# Design review: a minibinder for a cyanobacterial Crp/Fnr regulator

The target, a Crp/Fnr family transcriptional regulator from Cyanobacteriota (possibly one domain of it): MMSAEQNPFPTQPLSFTKQARFIQGQHLPIWQNWAWLIETGVVKTYTWNEQGNTIILGYWGKGELVGQALSVVSPYQVECCTPVEAQQVPATLWSSWGECLSQRCQQSEELLFIHRCEPLQERLRLFLFWLARKFGQPVKEGWKICFKLTHQELADAIGSSRVTVTRLLRKLEQQGIIKRFGRNCIVVKE

The starting design, a 66-residue minibinder: SLEDLSVEELSKLLLEAAKEHNIALYDYVVLGDEDGDDYEALYQKYISEKEFFEEVFEVWKRKVKQ

Predicted starting complex, target first:
């Protein structure tokens, strides 16, 4: 039996009861008039080009806002890199979040200048350092990036292929620049 | 003058300035050709949009804290 589903997006803000928990890999729902305030965990934001290639827009953690209205690109997706707790923030309250807009502009600049770096090995190194500075915890060997990074995710982030990233990660590890633990856990040593 | 705008008006302007800054940044960094005839103009547009965003942000910040 088929049930007709109406437009799932409300045109009015829902009640402010909307703290929610998400598991790693889950997508946050996107609404035109709402953003998500990240309370714990890390999300990534991304889009696709016409060839279907994923393009990373940013990584966001505690105290940062994500949402379609805060982006100039479409399509737009928010995916959890870790378990996440987040709170919905209606558009009527965004006027209180000017610092988040400044932080978004700063991140955009940093990531785009990394994207222009050559050679690709240096681009990957700079990106891993950037993640470690924003999300790293100190450990005996350096700075541990607090979430799992697949080779495909790294490829998307630096505009490369999974195969190339696999080769470059081995090179960085051989050079003593990073150390890897288990699958997809990276410690940046510098 | 930006000082004459309400907090609500400044917030709308700040969001639009952030979007224009991001577009100009993308045009300069991703689409710009160092050898192209318009490369310097792309850089100047990026700097102009960044400076405007920063100006709006400073006024907004002062008014929100009052």

The site centered on a helical stretch of the target from W94 to R116, flanked by A69 to S74 and the strand residues T47 and I55. From the binder's first helix, L14 and L15 lay against target L101, H21 hydrogen-bonded to target E109, and L25 and V29 reached target L112. From the second helix, F53, F57 and W60 covered the target surface between S96 and C105, while Y46 and K50 made polar contacts with target E109.

All structures and effects on binding here were computed, and none was measured. Each candidate added mutations to the baseline, the best binder up to that point, and was compared with it.

## F53M, F57Y and K61I

Predicted binding strength with F53M, F57Y and K61I was far below that of the starting design, which remained the baseline. The candidate could not be placed reliably on the target. Binder F53 had covered target L101, S102 and C105, and F57 had covered G98, E99 and S102, whereas K61 only grazed E99. Trading one ring for a flexible methionine and adding a hydroxyl to the other may have spoiled a close fit.

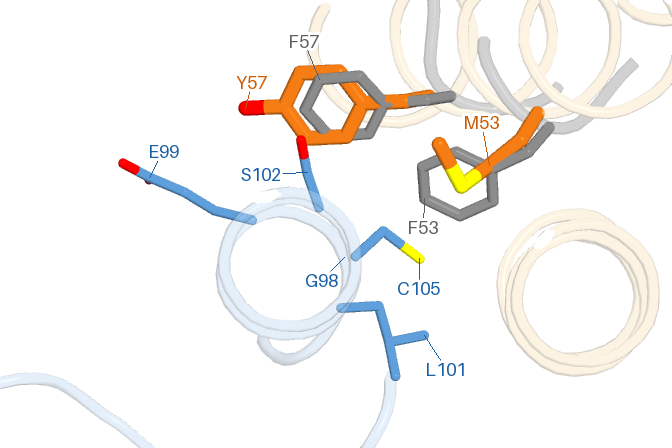
F57Y and F53M beside target G98, E99, L101, S102 and C105, with old side chains in gray, new ones in orange and target residues in blue. Here and below, any dashes link polar atoms that lie close in one sampled model; some don't hold up in repeat predictions, and the text doesn't count them.

## S11M, Y46W and F53W

Per the model, S11M, Y46W and F53W probably impaired recognition severely, and they were dropped. No dependable pose emerged. All three enlarged a side chain already touching the target: S11 at target S95, Y46 at E109, and F53 at L101, S102 and C105. Crowding was a plausible cause, though it could not be traced to one position.

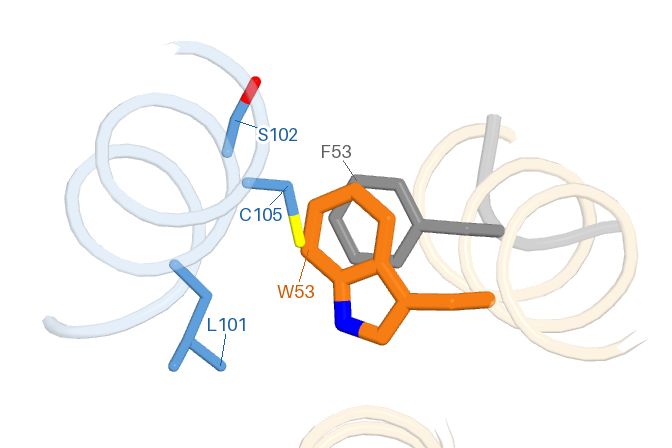
F53W with target L101, S102 and C105.

## A18G and L25Y

The A18G and L25Y candidate was expected to bind much less tightly, so the baseline stood. Its position on the target was uncertain. Binder A18 had only brushed target C105, but glycine tends to destabilize a helix. L25 had rested against target S108, E109 and L112, where a rigid tyrosine ring may not have fitted.

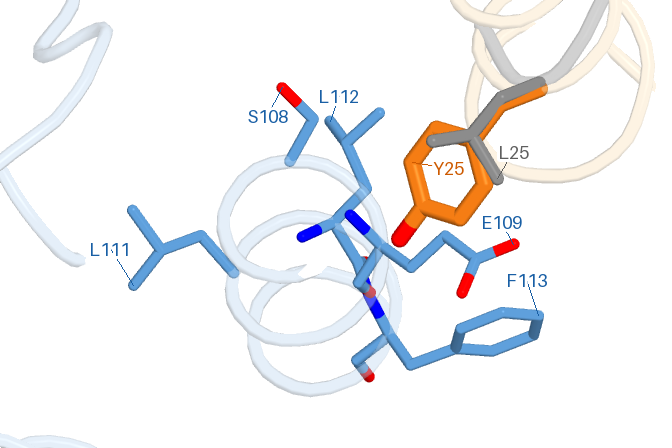
L25Y laid onto the baseline pose, near target S108, E109, L111, L112 and F113.

## H21W, K50Y and F57M

The sequence containing H21W, K50Y and F57M bound far more loosely in the prediction and was set aside. Here too the model settled on no trustworthy arrangement. The mutations replaced the histidine hydrogen-bonded to target E109, the lysine salt-bridged to it, and the ring over target G98 and S102. Two larger aromatics near target C105 and E109 may have competed for room, but the loss of F57 could equally have been responsible.

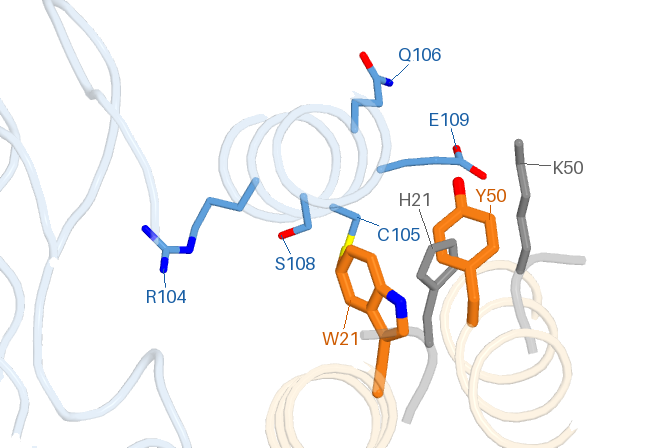
H21W and K50Y with target R104, C105, Q106, S108 and E109.

## A18S, Y46V and K50F

With A18S, Y46V and K50F, computed binding rose sharply, and this candidate became the baseline. Binder Y46 and K50 had formed a hydrogen bond and a salt bridge with target E109. Now V46 touched target L112, and F50 lay across C105 and E109. S18 made light contact with target L101 and C105.

The pose also shifted. Binder N22 gained a hydrogen bond to the backbone of target L70 and a contact with S71, and L15 reached target S95. Binder K19 lost its hydrogen bond to the backbone of target A69, and L25 left target S108 and E109. Burying nonpolar surface, including the aliphatic part of the glutamate, may have been worth more than the old polar pairings, although no mutation could be credited alone.

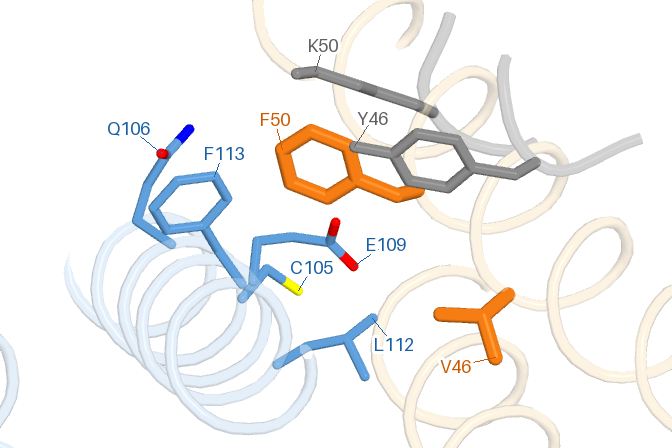
K50F and Y46V with target C105, Q106, E109, L112 and F113.

## N22S and W60Q

When introduced into this binder, N22S and W60Q greatly impaired predicted binding, and neither was kept. The model could no longer seat the binder with any certainty. Serine may have been too short to reproduce the hydrogen bond from N22 to the backbone of target L70. Glutamine, meanwhile, offered little of the broad surface that W60 had laid over target G98 and E99.

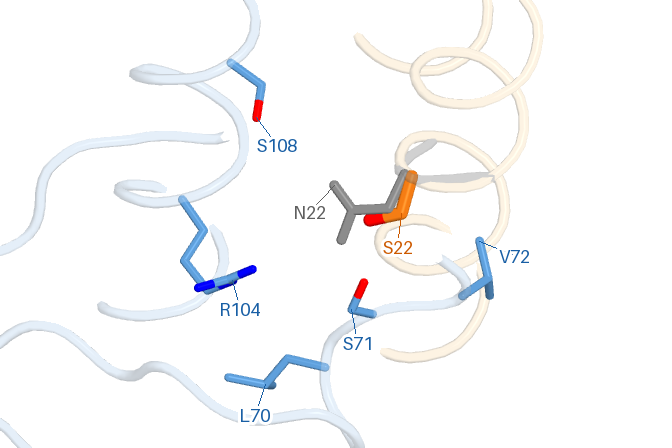
N22S with target L70, S71, V72, R104 and S108.

## L14D and F57I

Modelled binding strength with L14D and F57I was far lower, leaving the baseline unchanged. No clear pose was found. Binder L14 had sat against target G98, and F57 against E99 and S102. Aspartate would be costly to bury and could be repelled by target E99, while a branched isoleucine could not copy the flat face of a ring.

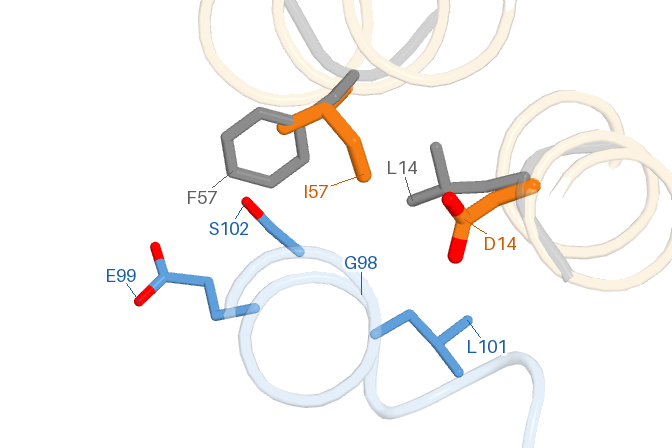
F57I and L14D laid onto the baseline pose, near target G98, E99, L101 and S102.

## S11G and I47K

Per the model, S11G and I47K probably enhanced recognition, and both were carried into a new baseline. Binder I47 had only skimmed target E109, whereas K47 formed a salt bridge with it. This restored a charged partner for the glutamate while leaving F50 in place. G11 kept just a faint version of the contact that S11 had made with target S95. The salt bridge was the likelier source of the gain, but it was not tested alone.

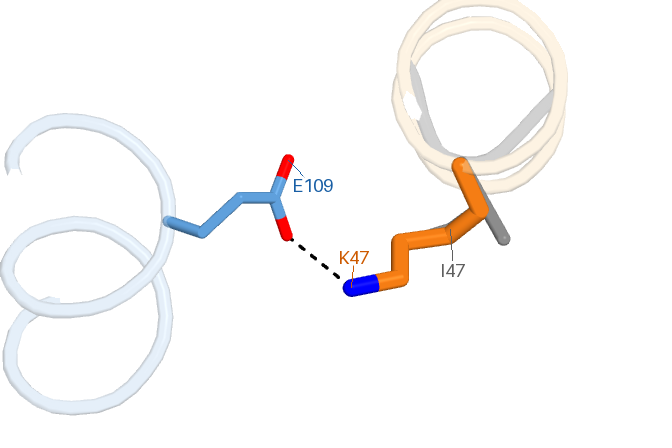
I47K with target E109.

## K12R, I23T and L25V

The K12R, I23T and L25V candidate was expected to bind about as well as the baseline and was not adopted. Binder R12 grazed target S95 as the lysine had. T23 loosened the contact with target V72, and V25 gave up target L112 for a light touch on S108. The original contacts at positions 23 and 25 therefore seemed to contribute little.

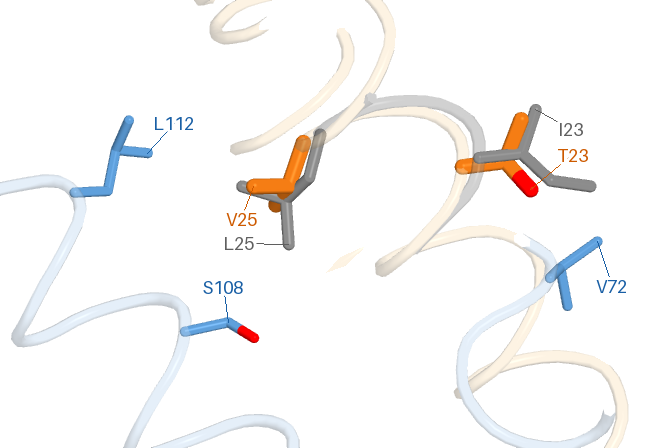
L25V and I23T with target V72, S108 and L112.

## L15Q and K61R

The sequence containing L15Q and K61R bound more loosely in the model and was discarded. Binder L15 had nestled among target W94, S95 and L101, but Q15 retained only W94. R61 made no lasting contact, though K61 had hardly reached target E99 anyway. The more probable cause was a polar amide at a largely hydrophobic patch.

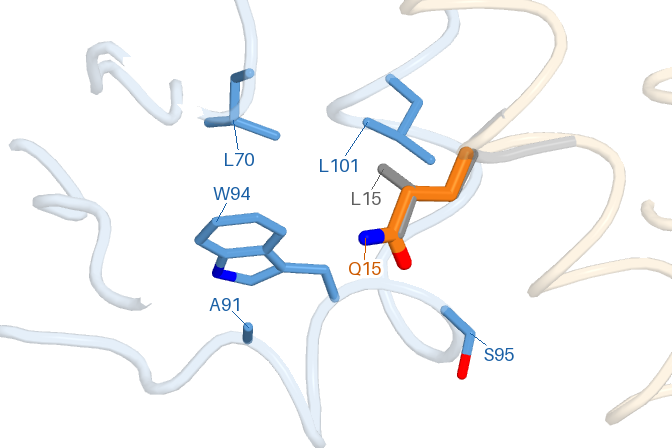
L15Q with target L70, A91, W94, S95 and L101.

## L25N and K47R

With L25N and K47R, predicted binding stayed roughly level, and the baseline was retained. Binder R47 preserved the salt bridge to target E109, suggesting that either positive side chain could serve. N25 only brushed target S108 and L112, while binder Y28 gained a contact with target R116. Position 25 again appeared to tolerate a smaller residue, this time a polar one.

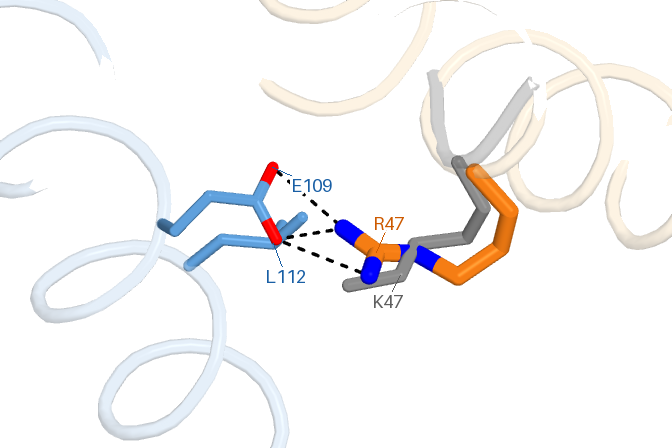
K47R with target E109 and L112.

## Y26L and V29N

When introduced together, Y26L and V29N strongly impaired modelled binding and were rejected. Binder Y26 had rested on target V73, but L26 made only glancing contact with V72 and V73. N29 touched target L112, whereas V29 had touched H115.

The changes spread along the helix. Binder K19 hydrogen-bonded to the backbone of target A69 and touched L70, and N22 reached target V72. However, binder L14 lost target G98 and L101, and L15 lost target S95. The new contacts apparently did not make up for the packing lost around the two leucines.

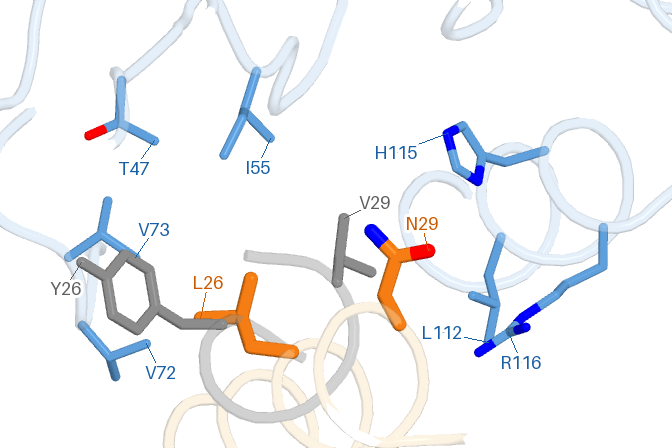
V29N and Y26L with target T47, I55, V72, V73, L112, H115 and R116.

## K12P, Y26V and F57H

Predicted binding strength with K12P, Y26V and F57H was far below the baseline, which was kept. The complex had no well-defined pose. Binder K12 had been marginal to the interface, but proline could have distorted the first helix. Valine shortened the reach toward target V73, and histidine put a smaller, polar ring over target G98, E99 and S102. Any of these could have contributed.

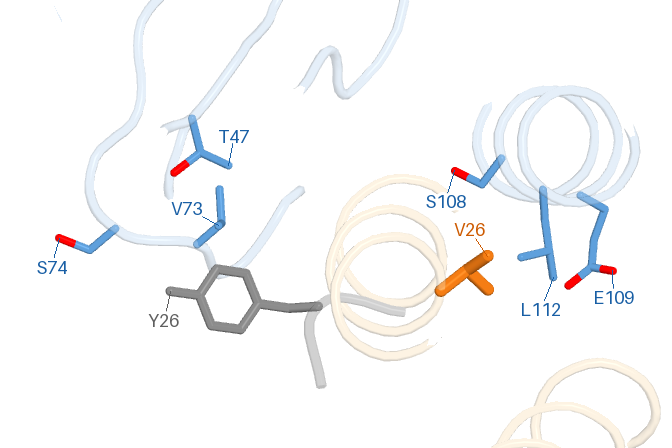
Y26V laid onto the baseline pose, near target T47, V73, S74, S108, E109 and L112.

## L25K, F53V and F57Q

Per the model, L25K, F53V and F57Q probably did severe harm to recognition, and none was carried forward. No credible placement remained. Because binder position 25 had accepted other replacements near target L112, suspicion fell mainly on removing both rings from the target surface between G98 and C105. A cost from the new lysine could not be excluded.

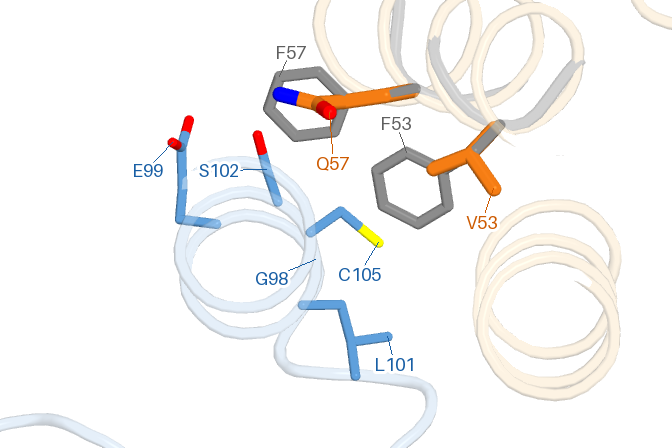
F57Q and F53V with target G98, E99, L101, S102 and C105.

## L15D and Y26F

The L15D and Y26F candidate was expected to bind less tightly, and the baseline stood. Binder D15 made no steady contact where leucine had engaged target W94, S95 and L101. The binder adopted a different pose, with F26 against target F9, whereas Y26 had touched V73. A charge at the hydrophobic patch may have displaced the binder, so this said little about the tyrosine hydroxyl itself.

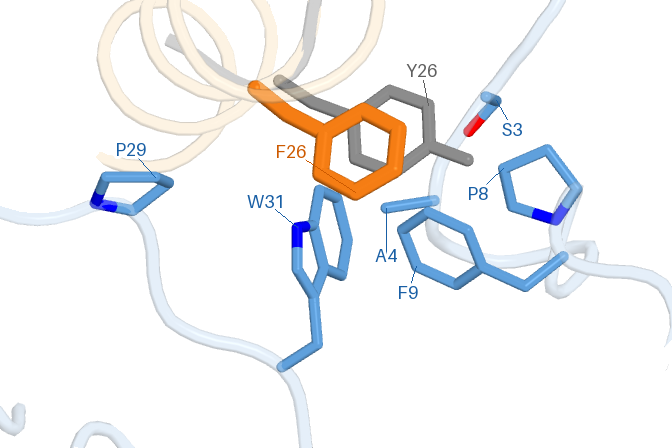
Y26F with the old binder laid onto the new pose, near target S3, A4, P8, F9, P29 and W31.

## The final design

The best design overall carried S11G, A18S, Y46V, I47K and K50F: SLEDLSVEELGKLLLEASKEHNIALYDYVVLGDEDGDDYEALYQKVKSEFEFFEEVFEVWKRKVKQ

Its predicted binding was far stronger than that of the starting design, and its interface was modelled with confidence.

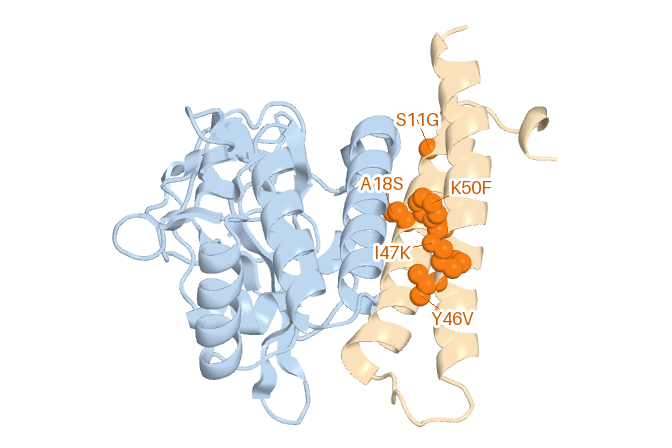
The final complex, with the target in pale blue, the binder in pale orange and side chains that differ from the start as orange spheres.

## What this target wants from a binder

The predictions favored nonpolar cover along the target helix from W94 to E109, supplied by binder L14, L15, F50, F53, F57 and W60. Every candidate that replaced F53 or F57 fared far worse, although each carried other mutations. Leucine was favored at position 15, since both polar replacements lost contacts and belonged to weaker candidates.

Around target E109, the favored arrangement combined the hydrogen bond from binder H21, the ring of F50 and lysine or arginine at position 47, with a small valine at 46. Toward the target's L70 to V73 segment, the predictions supported keeping binder N22 for its backbone hydrogen bond and Y26 for its packing. Binder positions 23 and 25 accepted smaller side chains, and position 12 accepted arginine.

The predictions argued against acidic residues at binder positions 14 and 15, proline in the first helix, polar replacements for V29 or W60, and bulkier rings at 21, 25, 46 or 53. All of these came from combined mutations, so they are cautions about each position and remain to be separated one mutation at a time.